Mutations at the interface of a nanobody designed against a MazG domain protein

The target is the NTP pyrophosphohydrolase MazG putative catalytic core domain-containing protein from Enhygromyxa salina.

Target sequence: MKEAMNMEEQHKLTELELNSIAYHDGLDRGKLEGKLEGKLEGLAEILFTILELRELPIDAATEARIRACNNPDLLKRWAARATQASETASIFD

Starting nanobody, numbered sequentially along the chain: DVQLQASGGGSVQAGGSLRLSCVASQNLSSINLMGWYRQVPGSQRERVALIGSYVIFIAGSVEGRFTISRDNAKNSIYLQMNNLKPEDSAVYYCRAMKDRPYWGQGTQVTVSS

Backbone model:
């Protein structure tokens, strides 16, 4: 036996579906942002590790610049340069 | 400027232990990297150990026998030297890297057979 839903019930289901879509979209964005943040943090820590092993100074401005970077490829480039740099600032050239 | 005061050296028989201390004149939080070097007369200073925010390094020749540690409350780093050998005899220098390298005055370690 079929029971037809009225327009109000259909409207509520549509709102629930939209709210569920918005919730899952927020979760997916949060997961993506967390993955990128973790990658950036890991790359920055590798760069700091290389600088420490090379016994190059890391002043507050340098640390802040590295931590503020949102580009993983740039962090990788700086890390590569750090393996052979004679002074810290030259990694950013 | 950072001033470094190293202490704890002395004479010991082979197999013995010593603990070196290095006190910095500034909070260790403002110093990125500290470490220990050693030098035998006529030779270059050799890196023994480093401790920083991201790295602990121990030279291969002393791995398993030496340990580096840090105590931020005392503005100090330590080098625990166990199972000492005559070839460990040297002047040991504390080093700090901040804007540039800073060196302590050194402390003599002598290990006799």
């Amino acid at each position: 036996m079929k029971e037809a839903m009225n327009m109000e019930e259909q409207h509520k289901l549509t709102e629930l579906e939209l709210n569920s879509i918005a919730y899952h979209d927020g979760l997916d964005r949060g997961k993506l942002e967390g993955k990128l943040e973790g990658k950036l943090e890991g790359l920055a820590e590798i760069l700091f590790t290389i600088l420490e092993l090379r016994e190059l100074p890391i002043d507050a401005a340098t640390e802040a610049r590295i931590r503020a970077c949102n580009n993983p490829d740039l962090l990788k480039r700086w890390a590569a340069r750090a393996t052979q740099a004679s002074e810290t600032a030259s990694i950013f050239d | 400027d950072v001033q470094l005061q190293a202490s704890g050296g002395g004479s010991v028989q082979a197999g013995g232990s010593l603990r070196l201390s290095c006190v910095a004149s500034q909070n260790l939080s403002s110093i990125n990297l500290m470490g220990w070097y050693r030098q035998v007369p006529g030779s270059q200073r050799e890196r023994v150990a480093l401790i920083g925010s991201y790295v602990i390094f121990i030279a291969g020749s002393v791995e398993g026998r030496f340990t580096i540690s840090r105590d931020n409350a005392k503005n100090s780093i330590y080098l625990q030297m166990n199972n000492l050998k005559p070839e460990d005899s040297a002047v040991y220098y504390c080093r700090a890297m901040k804007d540039r390298p800073y060196w302590g005055q050194g402390t003599q370690v002598t290990v006799s057979s």

All contacts and effects described here derive from structures predicted by computer and assessed at the binding interface, not from measurement.

The first step mutates the binder's Leu33 to Phe in CDR1 and Ser53 to Asn in CDR2, and is predicted to improve binding. Leu33 rests against target Glu52 and Glu55; the phenyl ring keeps these contacts and also reaches Leu56. Binder position 53 hydrogen bonds to target Glu52 through its backbone with either side chain, while binder Leu50 loses contact with target Glu55. The added hydrophobic packing is a plausible source of the gain, although neither mutation is tested alone. Both enter the parent sequence, the best design so far, on which each new step builds.

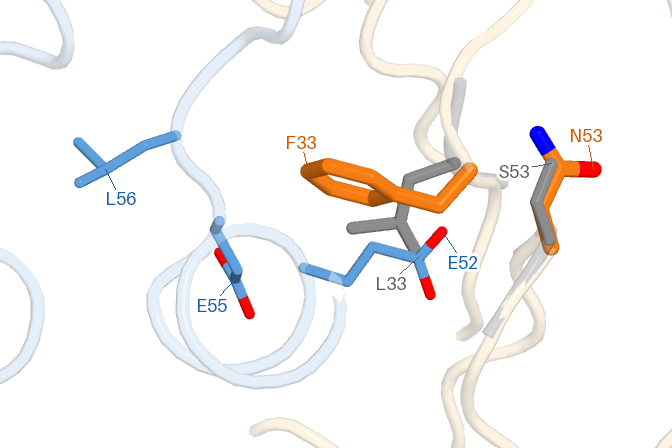
Leu33 to Phe and Ser53 to Asn, with old side chains in gray, new ones in orange, and target Glu52, Glu55 and Leu56 in blue. The close-ups each come from a single predicted structure, whose polar contacts are dashed; the text goes by what most predictions agree on, which may be fewer bonds.

Next, Asn53 to Arg is combined with Val55 to Thr in CDR2, and the variant comes out ahead in the prediction. Both positions keep their backbone hydrogen bonds to target Glu52. Threonine, similar in shape to valine, lies against the same target residues, Thr49, Glu52 and Leu53. The difference appears at the intervening binder Tyr54, which gains a hydrogen bond to target Glu63 and gives up packing against Glu45 and Thr49, suggesting that the loop settles differently. Both mutations are carried forward.

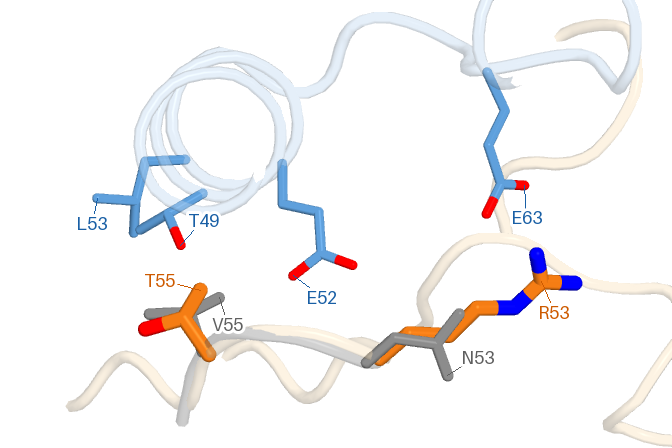
Val55 to Thr and Asn53 to Arg, with target Thr49, Glu52, Leu53 and Glu63.

Mutating Phe33 to Lys and Gly52 to Ala in the binder is predicted to weaken binding greatly, so the parent sequence stands. The variant cannot be placed reliably on the target, leaving only the old contacts to interpret. Lysine removes the ring that covers target Glu52, Glu55 and Leu56. Gly52, in CDR2, only grazes target Glu52, but may have little room for a side chain.

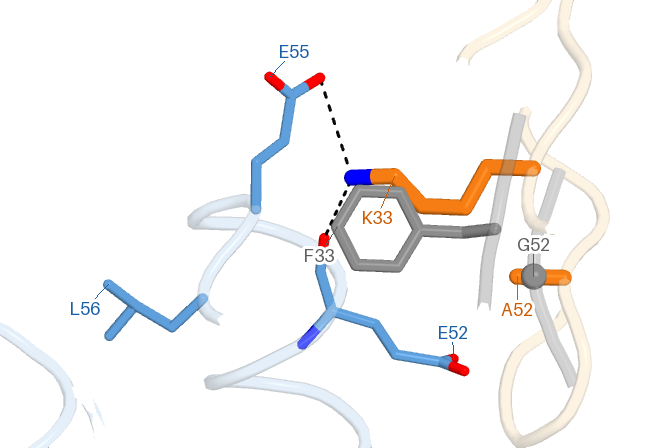
Phe33 to Lys and Gly52 to Ala, near target Glu52, Glu55 and Leu56.

With Asn32 to Asp in CDR1 and Arg95 to Tyr in CDR3, the binder falls far behind in the prediction, and no dependable complex emerges. In the parent sequence, Asn32 hydrogen bonds to the backbone of target Ile58, and Arg95 forms a salt bridge with target Glu55. Aspartate lacks the amide's hydrogen bond donor and tyrosine lacks the positive charge. Together they also make the binder more negative, which probably suits this acidic site poorly.

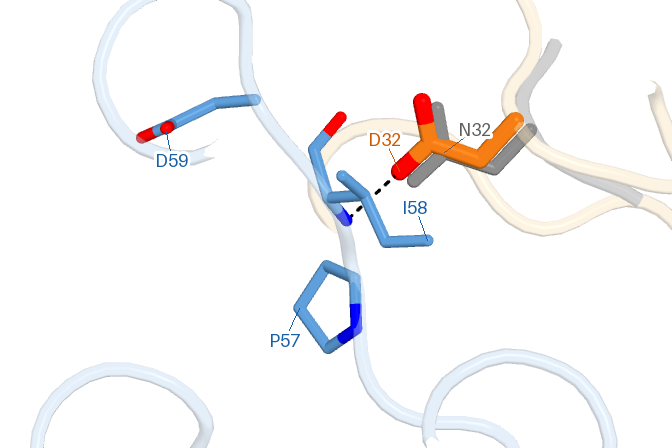
Asn32 to Asp, beside target Pro57, Ile58 and Asp59.

The CDR2 mutations Leu50 to Pro and Tyr54 to Trp are together predicted to impair binding severely. Leu50 touches target Glu55 in the model of the current parent sequence, whereas proline makes no consistent contact. Tryptophan trades the tyrosine's hydrogen bonds to target Glu63 and Arg67 for packing against Ile58 and Glu63. Nearby, binder Asn32 gains contact with target Pro57, and binder Arg53 comes close to the similarly charged target Arg67. This step alone cannot assign the loss to either mutation, and the pair is dropped.

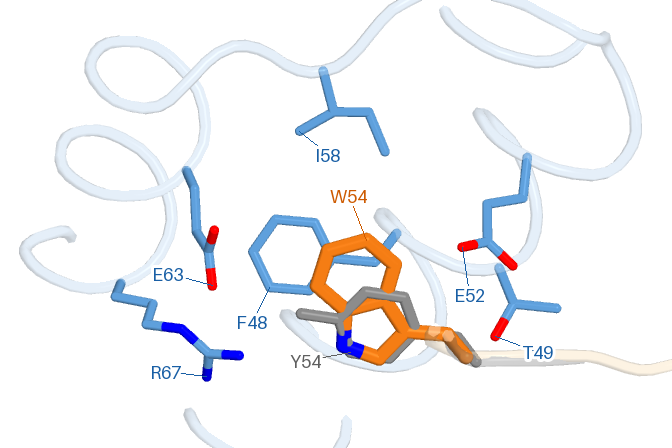
Tyr54 to Trp, among target Phe48, Glu52, Ile58, Glu63 and Arg67.

A step pairing Tyr54 to Gly with Asp99 to Leu also comes out far behind in the prediction. The binder's position on the target becomes uncertain. Asp99, in CDR3, has no stable contact to lose, so the likelier cause is removal of the aromatic side chain that lies against target Phe48 and Glu52 and bonds to Glu63 and Arg67. Glycine may also make CDR2 more flexible.

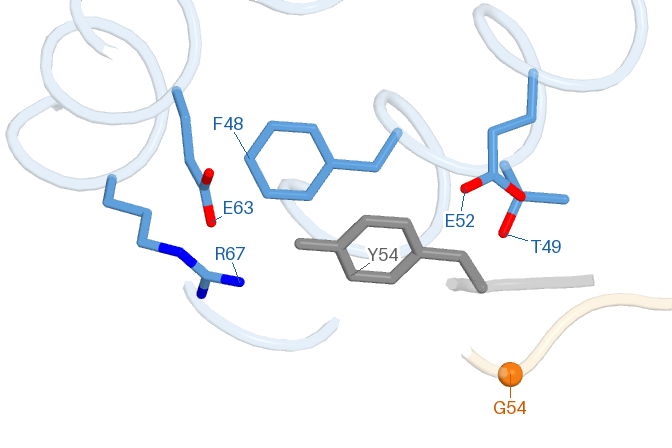
Tyr54 to Gly, laid onto the parent's pose, with target Phe48, Glu52, Glu63 and Arg67.

Leu50 to Trp with Arg53 to Gln is predicted to weaken binding sharply, and gives no trustworthy arrangement of the chains. A bulky indole may not fit where the binder's leucine meets target Glu55. Glutamine could in principle keep the backbone hydrogen bond to target Glu52, but it removes a positive charge facing a surface rich in glutamate.

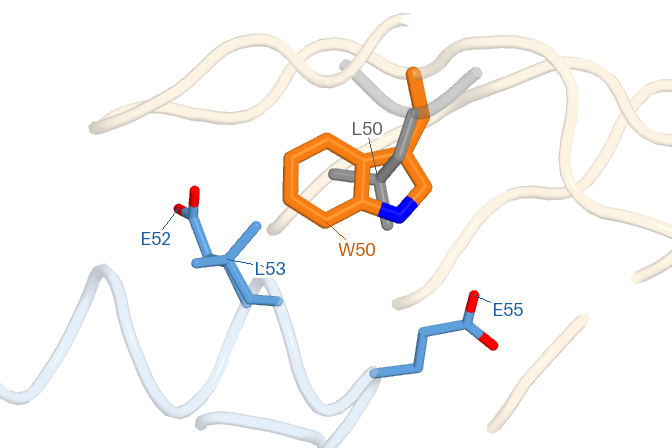
Leu50 to Trp, near target Glu52, Leu53 and Glu55.

When Tyr54 to Gln accompanies Arg95 to Tyr, predicted binding is again greatly impaired, and the parent sequence is retained. No reliable complex is available, but the mutations remove both the ring next to target Phe48 and the charge paired with target Glu55. Either loss could account for the result.

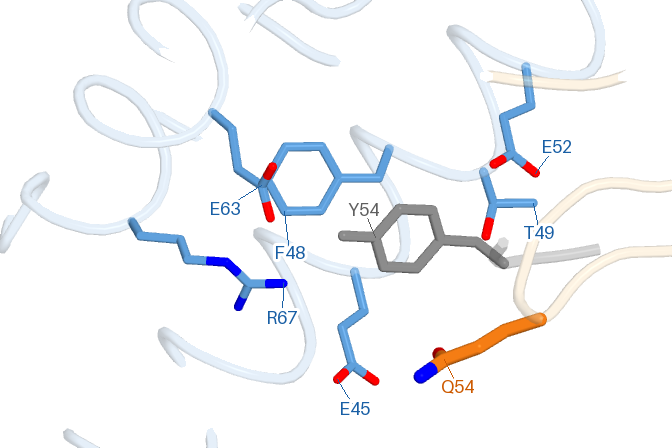
Tyr54 to Gln, superimposed on the parent's pose, with target Phe48, Glu52, Glu63 and Arg67.

Tyr54 to Trp on its own is predicted to strengthen binding and joins the parent sequence. The residue still lies against target Phe48 and Glu52 and keeps its backbone hydrogen bond to Glu52. The tyrosine's bonds to target Glu63 and Arg67 disappear, but the larger ring extends over Ile58 and Glu63, and binder Asn32 now touches target Pro57. Broader packing appears to outweigh both the lost bonds and the approach of binder Arg53 to target Arg67. The comparison also implicates Leu50 to Pro in the earlier paired loss, perhaps because proline distorts the strand leading into the CDR2 loop.

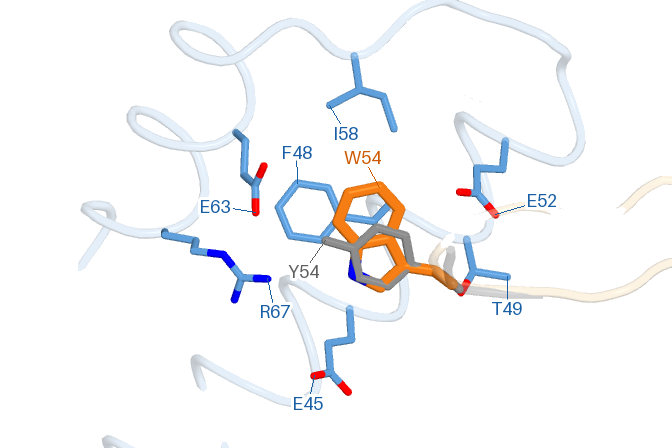
Tyr54 to Trp, with target Glu45, Phe48, Thr49, Glu52, Ile58, Glu63 and Arg67.

Changing the binder's Asn32 to Leu and Gly52 to Lys puts it far behind the new parent sequence in the prediction, without a well-defined placement. The leucine side chain cannot hydrogen bond to the backbone of target Ile58. Lysine might seem a good partner for target Glu52, but a long side chain in place of glycine may crowd the interface or reshape the loop.

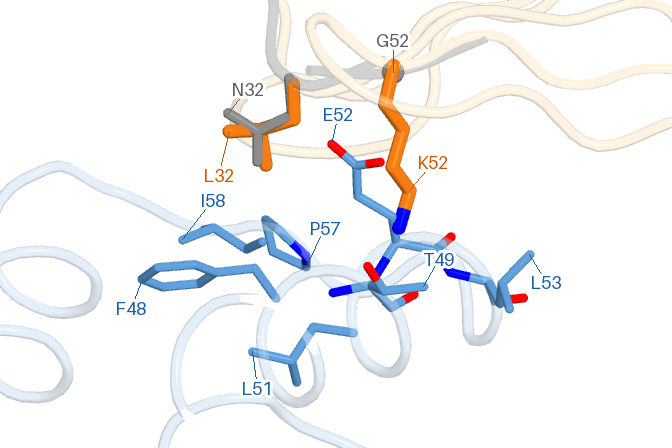
Asn32 to Leu and Gly52 to Lys, laid onto the parent's pose, with target Phe48, Glu52, Leu53, Pro57 and Ile58.

The single mutation Asn32 to Val is predicted to weaken binding, though less drastically. Valine still touches target Ile58, but loses the hydrogen bond to its backbone and the contact with Pro57. This target loop thus seems to favor a partner that can satisfy an exposed backbone group as well as pack against it.

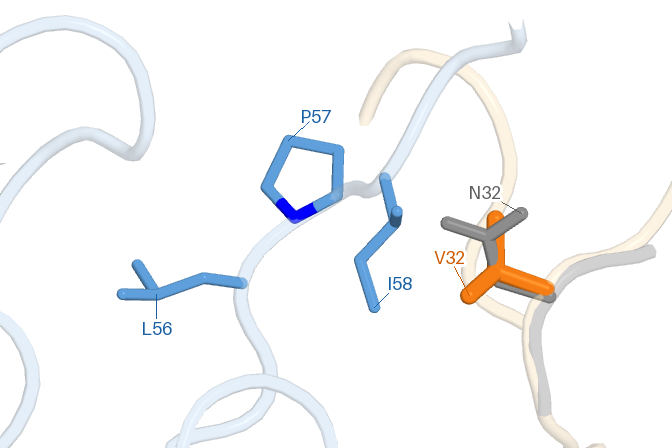
Asn32 to Val, beside target Leu56, Pro57 and Ile58.

Returning Arg53 to Asn while mutating Trp54 to Ile is predicted to impair binding heavily, and leaves the binding geometry unresolved. In the current parent sequence, Arg53 forms a salt bridge with target Glu63, which may offset its proximity to target Arg67. Asparagine cannot supply that charge, and isoleucine is probably too small to span target Phe48, Glu52, Ile58 and Glu63 as the indole does.

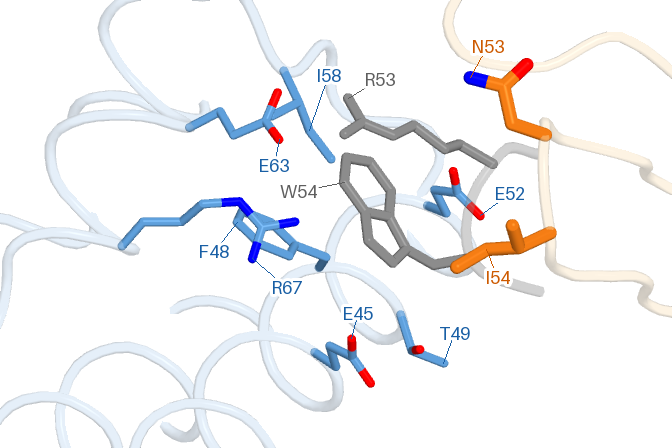
Trp54 to Ile and Arg53 to Asn, overlaid on the parent's pose, with target Phe48, Glu52, Ile58, Glu63 and Arg67.

Phe33 to Gln, together with the reversion of Trp54 to Tyr, comes out behind in the prediction. Glutamine replaces the ring's packing against target Glu52, Glu55 and Leu56 with a hydrogen bond to the Glu52 backbone. Tyrosine recovers its bonds to target Glu63 and Arg67 but no longer reaches Ile58, and binder Arg53 is no longer close to target Arg67. These polar gains apparently do not repay the lost aromatic packing.

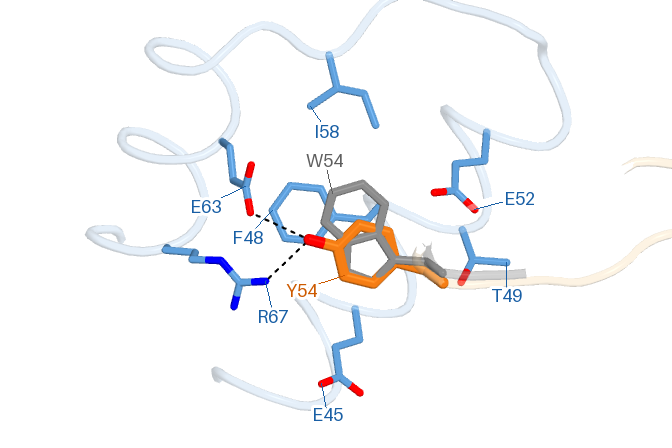
Trp54 to Tyr, among target Phe48, Glu52, Ile58, Glu63 and Arg67.

Combining Asn32 to Arg with Arg95 to Ser is predicted to weaken binding by a wide margin. Arg32 looks well accommodated: it keeps the hydrogen bond to the backbone of target Ile58 and, though it leaves Pro57, adds contact with Asp59 and a salt bridge with Glu63. Ser95, however, has no lasting contact with the target. The lost salt bridge to target Glu55 is the most evident explanation, and a new ion pair elsewhere does not rescue the variant.

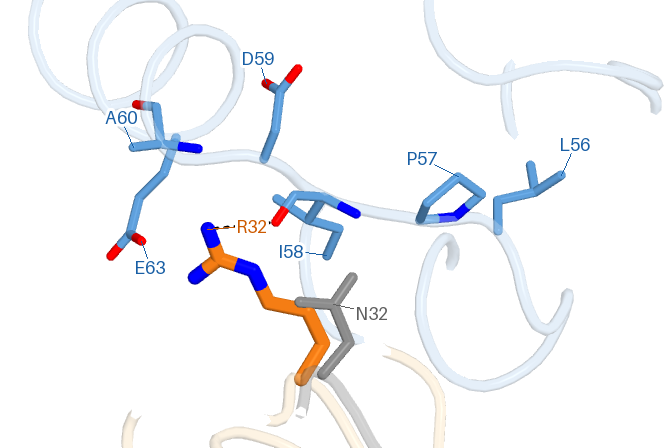
Asn32 to Arg, with target Pro57, Ile58, Asp59 and Glu63.

The adjacent CDR1 mutations Asn32 to Trp and Phe33 to Asn leave the binder far behind in the prediction. Trp32 preserves the bond to the backbone of target Ile58 and lies against Ile58, Asp59 and Glu63, while binder Trp54 loses its own contact with Glu63. Asn33 merely brushes target Glu52. A ring at position 32 therefore seems no substitute for one at 33, and it may compete with Trp54 for the same surface.

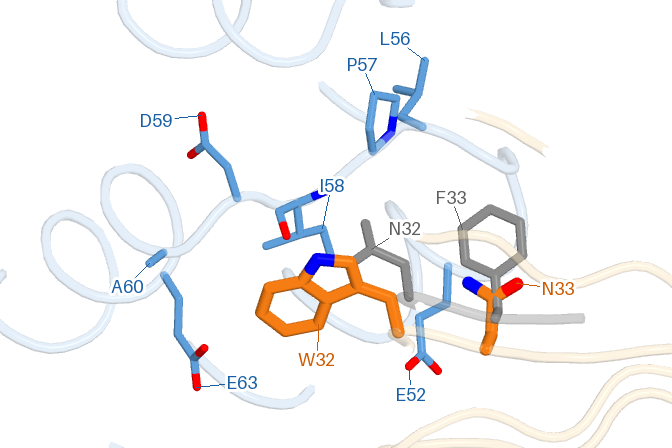
Asn32 to Trp and Phe33 to Asn, with target Glu52, Leu56, Ile58, Asp59 and Glu63.

For the binder mutations Asn32 to Tyr and Gly52 to Ser, the prediction is much weaker binding, with no credible docked structure. Tyrosine puts a large ring where a compact amide meets target Pro57 and Ile58. Serine is small, but even it could be disruptive if CDR2 depends on the backbone freedom of glycine.

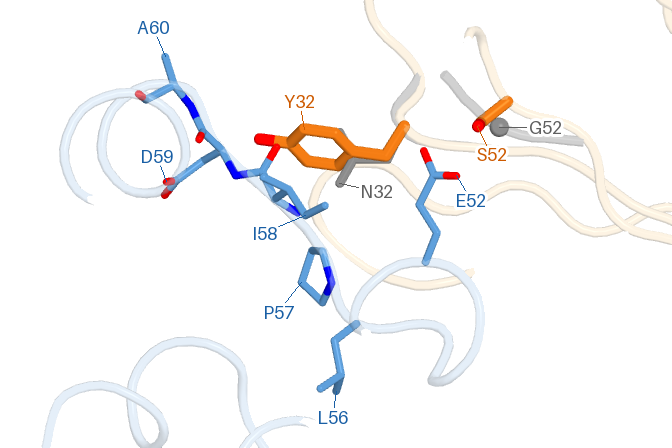
Asn32 to Tyr and Gly52 to Ser, laid onto the parent's pose, with target Glu52, Pro57, Ile58 and Asp59.

Reverting the binder's Phe33 to Leu while changing Gly52 to His is likewise predicted to impair binding greatly. The complex again cannot be modelled with confidence. Leucine probably gives up the contact with target Leu56, but it is compatible with the starting interface, so suspicion falls mainly on the bulky histidine.

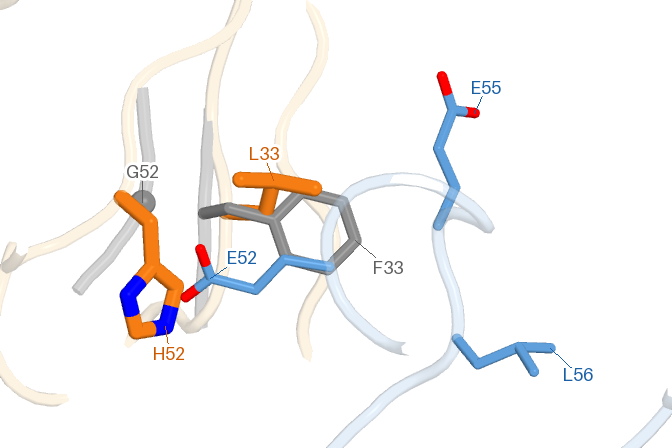
Phe33 to Leu and Gly52 to His, superimposed on the parent's pose, with target Glu52, Glu55 and Leu56.

Asn32 to Ile with Arg53 to Lys comes out behind in the prediction and is not kept. Lysine preserves the backbone hydrogen bond to target Glu52 and the salt bridge with Glu63, while avoiding the close approach to Arg67. Isoleucine rests against target Pro57 and Ile58 but cannot bond to the backbone there. As with valine at this position, the missing hydrogen bond is the likely cost.

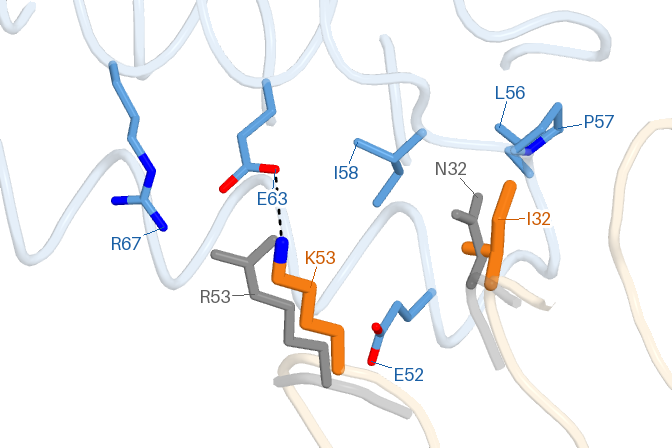
Asn32 to Ile and Arg53 to Lys, with target Glu52, Pro57, Ile58, Glu63 and Arg67.

The best design overall therefore carries Leu33 to Phe, Ser53 to Arg, Tyr54 to Trp and Val55 to Thr. It comes out far ahead of the starting nanobody in the prediction, and its interface is modelled with moderate confidence.

Final sequence: DVQLQASGGGSVQAGGSLRLSCVASQNLSSINFMGWYRQVPGSQRERVALIGRWTIFIAGSVEGRFTISRDNAKNSIYLQMNNLKPEDSAVYYCRAMKDRPYWGQGTQVTVSS

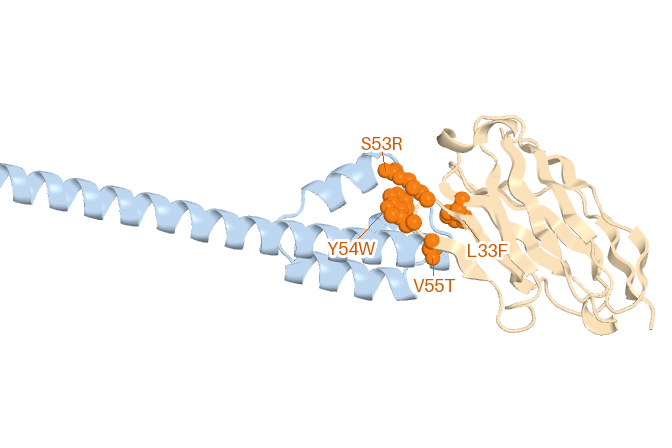
The whole final complex, with the target in pale blue, the binder in pale orange, and side chains that differ from the start as orange spheres.

For this target, the predictions favor aromatic packing supported by well-placed polar contacts. Binder position 33 does best with phenylalanine, covering target Glu52, Glu55 and Leu56, and position 54 with tryptophan, reaching from target Phe48 to Ile58 and Glu63. The backbone of binder residues 53 to 55 holds target Glu52, with a positive side chain at 53 pairing with target Glu63 and a compact one at 55 fitting against target Thr49 and Leu53. In the target loop, Glu55 takes salt bridges from binder Arg47 and Arg95 and a hydrogen bond from binder Tyr37, while the Ile58 backbone is best served by asparagine at binder position 32. Binder Phe57 and Met97 add nonpolar contacts with target Leu53 and Pro57, respectively, although they, like Tyr37 and Arg47, are never varied.

The predictions disfavor aliphatic side chains at binder position 32, small or polar replacements for the rings at 33 and 54, and proline at 50. Every variant that replaces binder Gly52 or Arg95, or puts tryptophan at 50, also falls far behind. Those mutations always come with another, so their individual costs are inferred, but the predictions favor keeping leucine at 50, glycine at 52 and arginine at 95.